The target was a CheX-like domain-containing protein from the bacterium ADurb.Bin236, and the sequence below may be one domain of it. Proteins of the CheX family are phosphatases that act in bacterial chemotaxis signalling. Structures and outcomes alike in these notes were computed by models; nothing was measured.

Target sequence: MNNENDINHTTEKLREVQAEFVNPFLSAVGYALKTMGRASANKGMVALERANTFRGDAQILLRVDGTIKGFVILEMPEALARKFVSIFLFGLPIKELDTMARNSLEEFSIRISEMARRQLIDRGYLASVSSFVNFKKPLHFSGDKQFIVVPIDTEHGDFKVFFNVMKAELMDQASVN

The site was mostly helical. Target residues S27, Y31, K34 and T35 lay along one stretch, with R111, M115, R118 and D122 on a second helix. Loop residues R38, F90 and L92 completed it. The surface was therefore mixed: an exposed aromatic ring at F90, a tyrosine at Y31, and several positive charges.

The binder was a 71-residue minibinder with two helices joined by a glycine-rich loop.

Starting design: KKKKKTKKEKKEELLEELAELLEEYEEAIEEYAEVYEKNGGGDDSEDEKELIEEIDEIADLIEDAIEELME

Here is the predicted structure of the unmutated complex.
């Protein structure tokens, strides 16, 4: 028996499980960008990345709980975040990431969450999604987590989406590092 | 000879127009949401492209109304 073949089959199965939950959220990001952001999302090369700290200028953290559990993080540079907020507010100039910018990004996150929940329900999954918007402050997790990372390219700039979402009974795999 | 509208009357008309545009904007987005969900997350069909063009056109009108209100 070839040990490499066993590892590859296990990795493929884990990717299939995670992809089932990644795609509804990616689709929801695309939906929100098209409707609020006047942008199309082009997906870059998917990667795997272990991390415990996120240090970007703007982060939207989606906490997922229910029959699936985990986190989805959108992380973008300040210039891109200000551009999207201006678009969300119908061209209002945005000079800084303040309370109005936070509220606008929260509305963007709600649109993502609502569409993701619609698509998860269609697939037989129930989840509640809560969001936090964080500016210029490190987002820290206890212990390293493995994320599926999807670069997103738009007409206004690029950002990344990080996924750690799986069936609730499988969530303990992250604690075996 | 047409009566000249006051600055206040013009502003009130713009606010009413903005309210109507915001309703149209949300209705167009909901129509798109139903198509997007049915298509499994966007298939770039002609129906989706036409609905996005409608949403963007309404957004442009909203931007114009806001710009005029802020003059």
């Amino acid at each position: 028996m070839n040990n490499e073949n066993d590892i590859n089959h296990t990795t493929e199965k884990l990717r299939e499980v995670q992809a089932e939950f990644v795609n509804p959220f990616l689709s929801a990001v695309g939906y929100a960008l098209k409707t609020m952001g006047r942008a199309s999302a082009n997906k870059g090369m998917v990667a795997l990345e272990r991390a415990n700290t996120f240090r970007g200028d703007a982060q939207i953290l989606l906490r997922v709980d229910g029959t699936i559990k985990g986190f989805v993080i959108l992380e973008m540079p300040e210039a891109l975040a200000r551009k999207f907020v201006s678009i969300f507010l119908f061209g209002l100039p945005i000079k800084e990431l303040d309370t109005m910018a936070r509220n606008s990004l929260e509305e963007f996150s709600i649109r993502i969450s609502e569409m993701a929940r619609r698509q998860l329900i269609d697939r037989g999954y129930l989840a509640s999604v809560s969001s936090f918007v964080n500016f210029k402050k490190p987002l820290h997790f206890s212990g390293d987590k493995q994320f599926i990372v999807v670069p997103i390219d738009t007409e206004h700039g690029d950002f990344k989406v990080f996924f750690n979402v799986m069936k609730a009974e499988l969530m303990d795999q992250a604690s075996v590092n | 000879k047409k009566k000249k509208k006051t600055k206040k009357e013009k502003k009130e008309e713009l606010l009413e127009e903005l309210a109507e545009l915001l309703e149209e904007y949300e209705e167009a987005i909901e129509e798109y949401a139903e198509v997007y969900e049915k298509n499994g997350g966007g298939d770039d069909s002609e129906d989706e492209k036409e609905l996005i063009e409608e949403i963007d056109e309404i957004a442009d009108l909203i931007e114009d109304a806001i710009e005029e209100l802020m003059e």

In its modelled complex, binder helix 1 set Y25, I29, Y32, A33 and Y36 against the target, with E30 and E37 paired to target R118. Helix 2 laid A59, I62, E63 and I66 around target F90, while D56 and D60 paired with target R38. Each step below was compared with the current lead, the best design up to that point.

### Step 1: A to M at position 59

Affinity of the binder for the target was predicted to increase after the change from A to M at position 59, with the starting design as reference. This helix 2 residue had touched only target F90; M59 reached both F90 and R38. Binder D56 lost its salt bridge with R38 but kept a backbone hydrogen bond there. A likely reason is that the longer, greasy side chain covered more of the F90 ring. M59 entered the current lead.

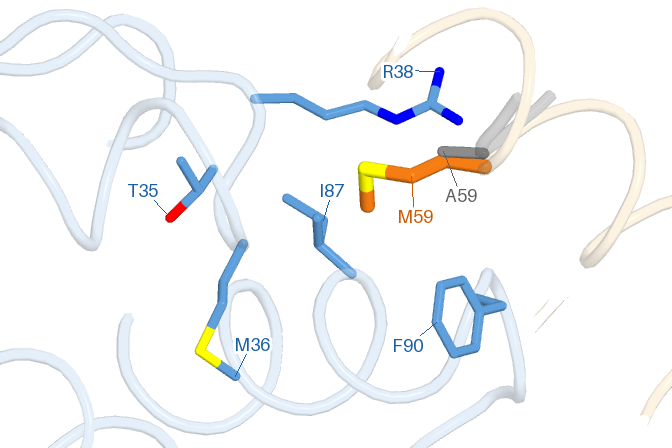
Close-up of A59M, with the old side chain in gray, the new one in orange, and target residues T35, M36, R38, I87 and F90 in blue. Only one of the repeated predictions is pictured each time, with dashes for its possible hydrogen bonds; only those that persist from model to model count as bonds in the text.

### Step 2: E to S at position 37, D to N at position 56

Here's my read on E to S at position 37 with D to N at position 56: probably a gain in predicted affinity. On helix 1, E37 had formed a salt bridge with target R118 but also sat near the like-charged D122. S37 made only light contact with either. On helix 2, N56 lost the backbone hydrogen bond to target R38, while neighboring I55 came to rest on T35. Relief from the repulsion at D122 may have helped, but the two changes were not separated. Both joined the current lead.

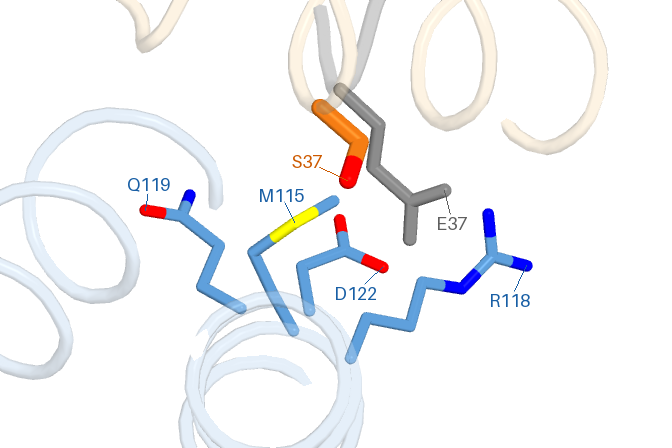
Close-up of E37S with target residues M115, R118, Q119 and D122.

### Step 3: I to E at position 29, E to R at position 34

Judged against the current lead, I to E at position 29 with E to R at position 34 was predicted to confer diminished binding. I29, on helix 1, had rested on target T35 and R111. E29 gained a salt bridge with R111 and hydrogen bonds to Y31, yet binder E26 lost its own salt bridge with R111 and Y25 came away from F90. R34 stayed at the edge of R118, where two positive charges would be expected to repel. The pair was dropped, its separate effects unknown.

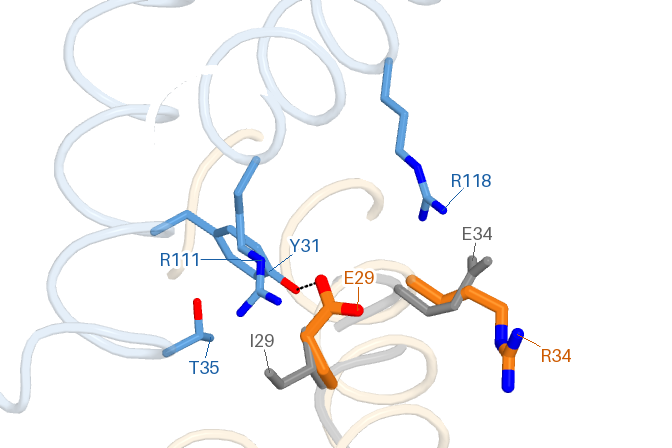
Close-up of I29E and E34R with target residues Y31, T35, R111 and R118.

### Step 4: M to V at position 59

Binding after the change from M to V at position 59 was predicted to be worse than that of the current lead. M59 had covered target R38 and F90; V59 kept only F90. Binder I55 also lost its contact with T35, although N56 regained a backbone hydrogen bond to R38. The shorter side chain probably left more of this patch uncovered. M59 stayed.

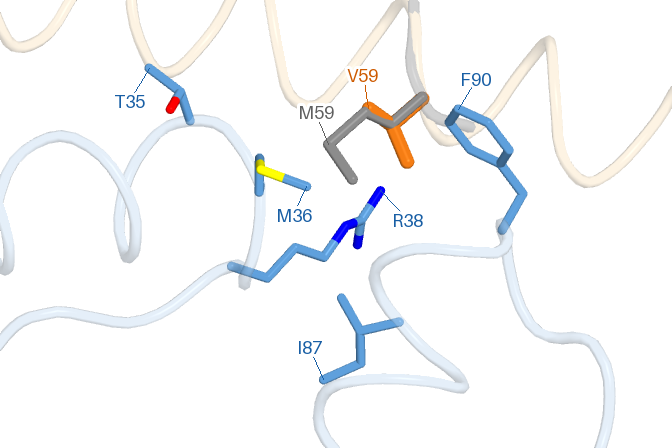
Close-up of M59V with target residues T35, M36, R38, I87 and F90.

### Step 5: I to V at position 52, M to D at position 59

The predicted effect of I to V at position 52 with M to D at position 59 was a large reduction in binding, judged against the current lead. On helix 2, V52 lost the contact that I52 had made with target K34. D59 still touched R38 and F90 and even formed a salt bridge with R38. A plausible reason is that a charged group is a poor partner for the F90 ring, though the change at 52 may have contributed. Neither was kept.

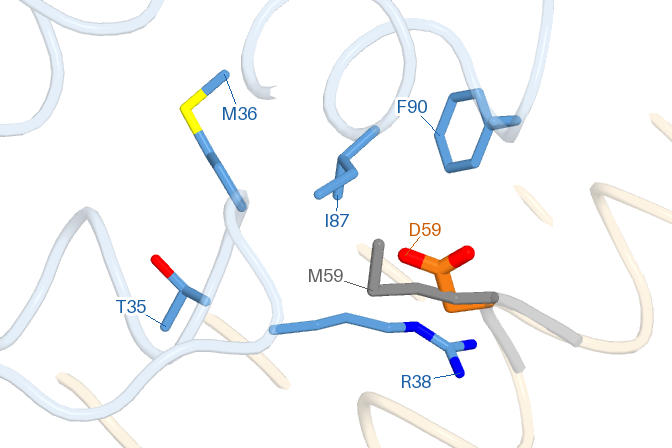
Close-up of M59D with target residues T35, M36, R38, I87 and F90.

### Step 6: I to P at position 55

Affinity was predicted to decrease sharply after I to P at position 55, with the current lead as reference. I55, in helix 2, had rested on target T35; P55 touched nothing there. Losses spread further: Y25 left F90, I29 left R111 and I52 left K34. Proline tends to disrupt helices, which probably explains why the damage reached beyond one residue. I55 was retained.

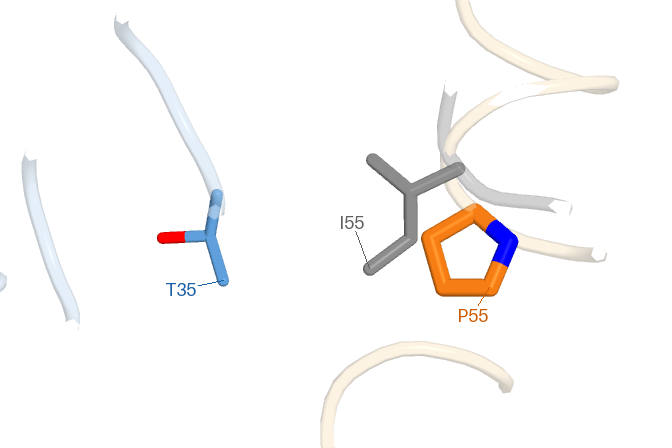
Close-up of I55P with target residue T35.

### Step 7: Y to Q at position 25, E to D at position 26

Here's my read on Y to Q at position 25 with E to D at position 26: probably a loss in predicted affinity. On helix 1, the Y25 side chain had hydrogen bonded to the backbone of target T35 and its ring had covered F90. Q25 kept only a slight touch on F90. D26, shorter than glutamate, lost the salt bridge with R111. Losing the aromatic ring probably hurt, but the shares of the two changes remain unknown. The lead stood.

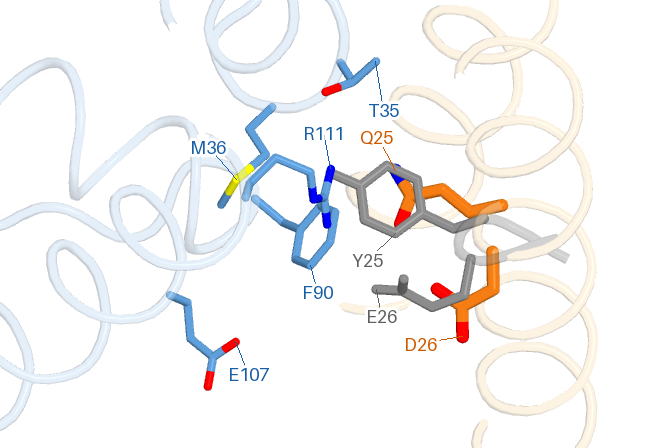
Close-up of Y25Q and E26D with target residues T35, M36, F90, E107 and R111.

### Step 8: Y to W at position 32, E to M at position 63

Judged against the current lead, Y to W at position 32 with E to M at position 63 was predicted to confer far weaker binding. On helix 1, W32 kept the contacts Y32 had made with target Y31 and T35 and added K34. On helix 2, M63 still covered F90. Nothing in these contacts explains so large a drop, and the pair cannot be split. Both changes were set aside.

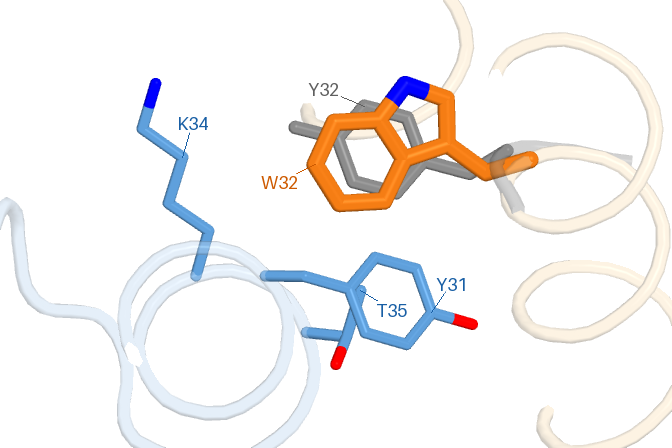
Close-up of Y32W with target residues Y31, K34 and T35.

### Step 9: I to V at position 29, Y to F at position 32

Binding after I to V at position 29 with Y to F at position 32 was predicted to be better than that of the current lead. V29 kept target T35 but released R111, while F32 held the same neighbors as Y32, namely Y31 and T35. Binder Y25 gained a hydrogen bond to R111 and gave up its contact with F90. F32 lacks a hydroxyl that had made no hydrogen bond to the target, so perhaps little was lost there. The gain belongs to the pair, which was carried forward.

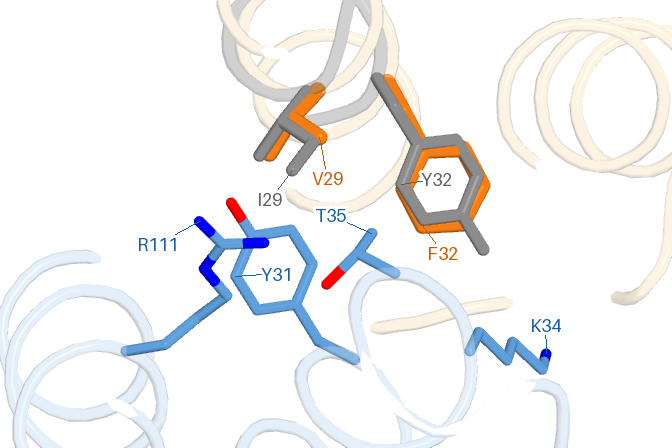
Close-up of Y32F and I29V with target residues Y31, K34, T35 and R111.

### Step 10: E to Q at position 63

The predicted effect of E to Q at position 63 was neutral, judged against the current lead. E63, on helix 2, had formed a salt bridge with target R38 while lying against F90. Q63 kept F90 but, being uncharged, lost the salt bridge. Binder D60 still paired with R38, which may be why the loss cost little. E63 remained.

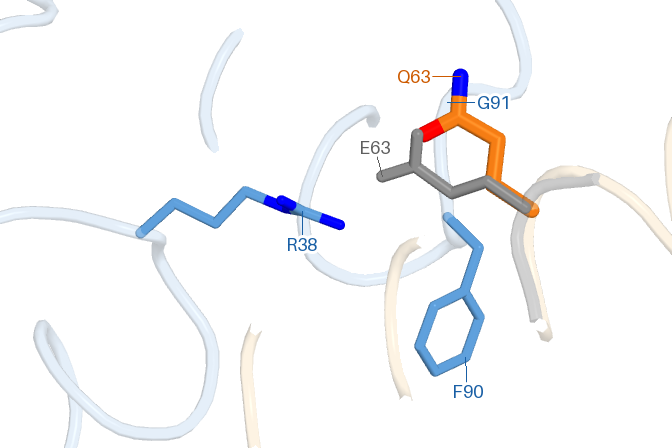
Close-up of E63Q with target residues R38, F90 and G91.

### Step 11: E to D at position 34, I to V at position 66

Affinity was predicted to be maintained after E to D at position 34 with I to V at position 66, with the current lead as reference. On helix 1, D34 formed a salt bridge with target R118 that E34 had not made. Near the end of helix 2, the smaller V66 loosened its hold on F90. The gain and the loss may have offset each other. The lead was unchanged.

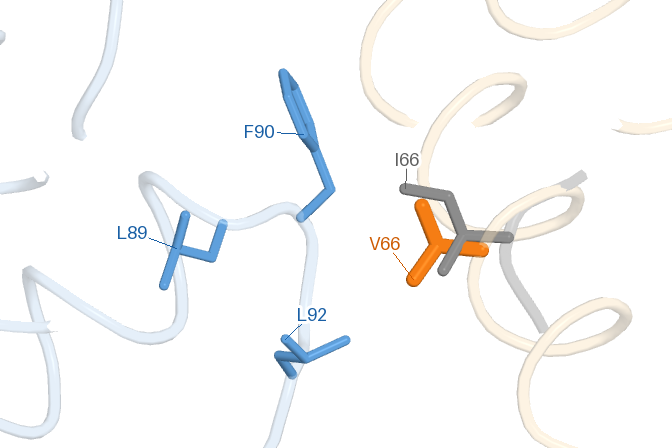
Close-up of I66V with target residues L89, F90 and L92.

### Step 12: E to Y at position 30

Here's my read on E to Y at position 30: probably no real difference in predicted affinity. E30, on helix 1, had formed a salt bridge with target R118, and Y30 made no lasting contact with the target. Binder S37 picked up a hydrogen bond to R118, which perhaps made up for part of the loss. E30 stayed.

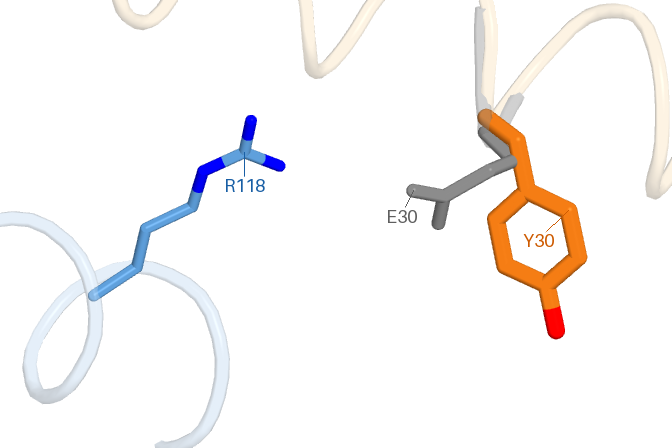
Close-up of E30Y with target residue R118.

### Step 13: A to I at position 33, N to A at position 56

Judged against the current lead, A to I at position 33 with N to A at position 56 was predicted to confer much weaker binding. A33, on helix 1, had sat against target Y31; I33 touched Y31, M115 and R118. Elsewhere, I55 lost T35 and E63 lost its salt bridge with R38. The bulkier side chain may have pushed the helices out of place, though A56 could share the blame. Neither was adopted.

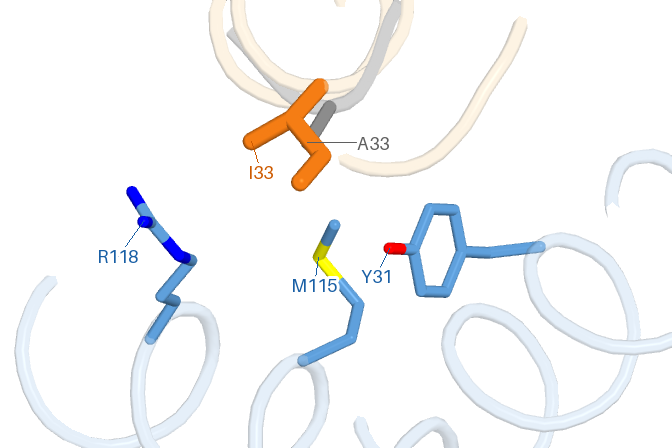
Close-up of A33I with target residues Y31, M115 and R118.

### Step 14: E to W at position 48

Binding after E to W at position 48 was predicted to be far worse than that of the current lead. E48, at the start of helix 2, had only grazed target K34. With W48, the model could not place the binder reliably, so there were no new contacts to interpret and the cause stays open. E48 was kept.

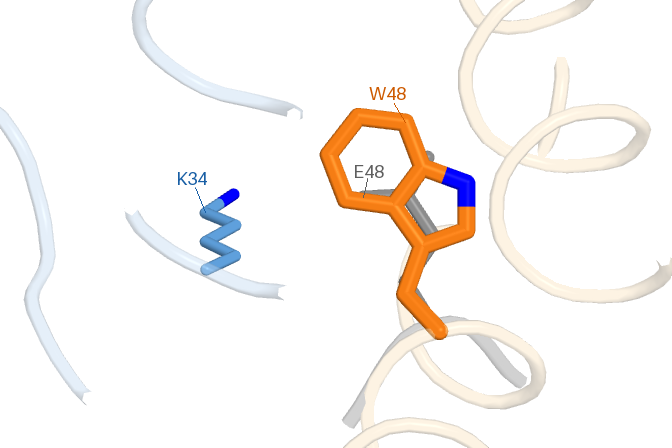
Close-up of E48W, laid onto the earlier design's pose, with target residue K34.

### Step 15: I to L at positions 52 and 62

The predicted effect of I to L at positions 52 and 62 together was neutral, judged against the current lead. On helix 2, L52 still lay on target K34 and L62 on F90. Binder M70 reached P93, while I66 let go of F90. Leucine and isoleucine are similar in size and greasiness, which probably accounts for the small effect. The isoleucines stayed.

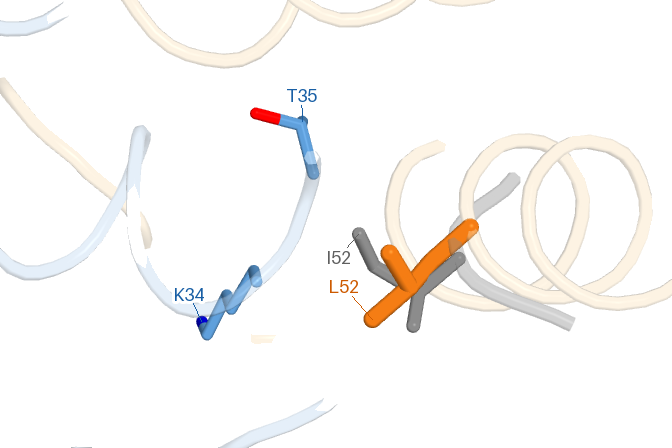
Close-up of I52L with target residues K34 and T35.

### Step 16: K to G at position 4, M to L at position 70

Affinity was predicted to be maintained after K to G at position 4 with M to L at position 70, with the current lead as reference. Position 4, in the loose N-terminal stretch, touched no target residue before or after. At the far end of helix 2, L70 had a weaker hold on target L92 than M70. Binder E26 also lost its salt bridge with R111. These contacts were probably peripheral. The lead held.

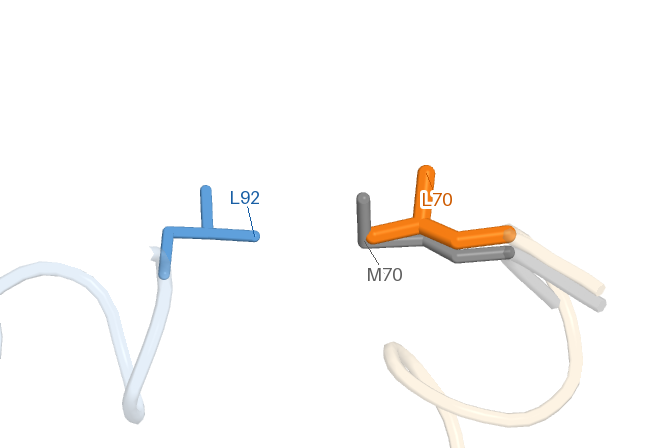
Close-up of M70L with target residue L92.

### Step 17: A to G at position 33, I to V at position 66

Here's my read on A to G at position 33 with I to V at position 66: probably no real difference in predicted affinity. G33 lost the contact with target Y31 but made a backbone hydrogen bond to R118. V66 moved from F90 to L92, and V29 gained a backbone hydrogen bond to Y31. New contacts may have balanced the lost ones. Neither change was taken up.

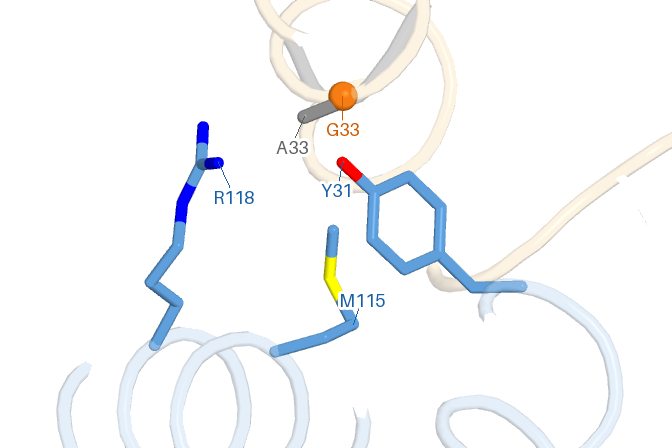
Close-up of A33G with target residues Y31, M115 and R118.

### Step 18: I to Y at position 52, D to Q at position 60

Judged against the current lead, I to Y at position 52 with D to Q at position 60 was predicted to confer no change in binding. On helix 2, Y52 kept target K34, added R38, and hydrogen bonded through its side chain to the backbone of R38 and A39. Q60 exchanged a salt bridge with R38 for a hydrogen bond, and E26 lost R111. Those weakened charge pairings may have cancelled the tyrosine's gains. The lead stood.

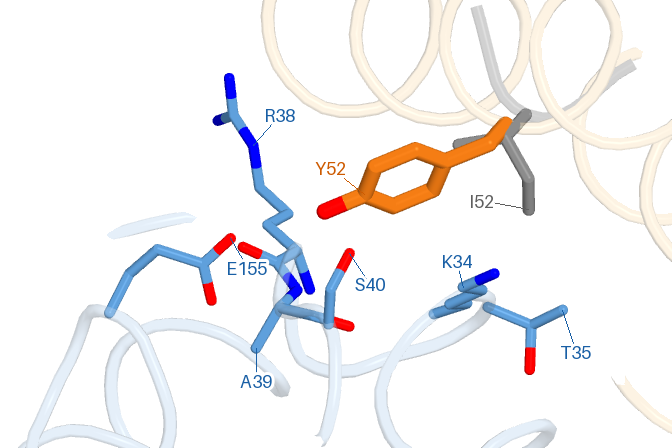
Close-up of I52Y with target residues K34, T35, R38, A39, S40 and E155.

### The final design

The best design was the lead from step 9, carrying M59, S37, N56, V29 and F32. It was predicted to bind far better than the starting design, and its modelled interface was a confident one.

Final design: KKKKKTKKEKKEELLEELAELLEEYEEAVEEFAEVYSKNGGGDDSEDEKELIEEINEIMDLIEDAIEELME

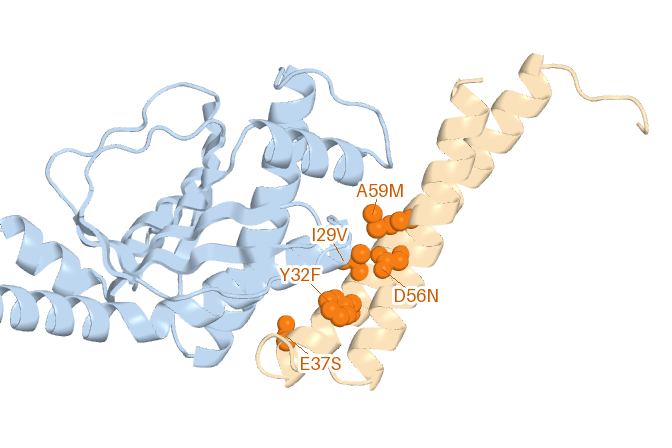
The whole final complex, with the target in pale blue, the binder in pale orange, and the side chains that differ from the start as orange spheres.

### What this target wants from a binder

The predictions favored a greasy core flanked by acids. On helix 2, position 59 gave the clearest lesson: methionine, long and uncharged, beat alanine and valine when facing target F90 and R38, and aspartate fared badly in a paired change. Positions 52 and 62 accepted either isoleucine or leucine, and 66 tolerated valine. Position 55 needed a residue that suits a helix; proline there was strongly disfavored.

On helix 1, position 29 favored a small greasy side chain over glutamate beside target T35, and 32 favored phenylalanine over tryptophan beside Y31, though every one of those tests came with a partner. An aromatic at 25 seemed worth keeping for the same region, with the same doubt. Position 33 looked best kept small: glycine was tolerated, whereas isoleucine accompanied a large loss.

Acids at 26, 30, 60 and 63 suited target R111, R118 and R38, yet single salt bridges often proved expendable. Near D122, a neutral residue at 37 was part of a gain. The predictions advise against putting charge onto the greasy patch, proline into helix 2, or tryptophan at 48, and against counting contacts as proof of better binding.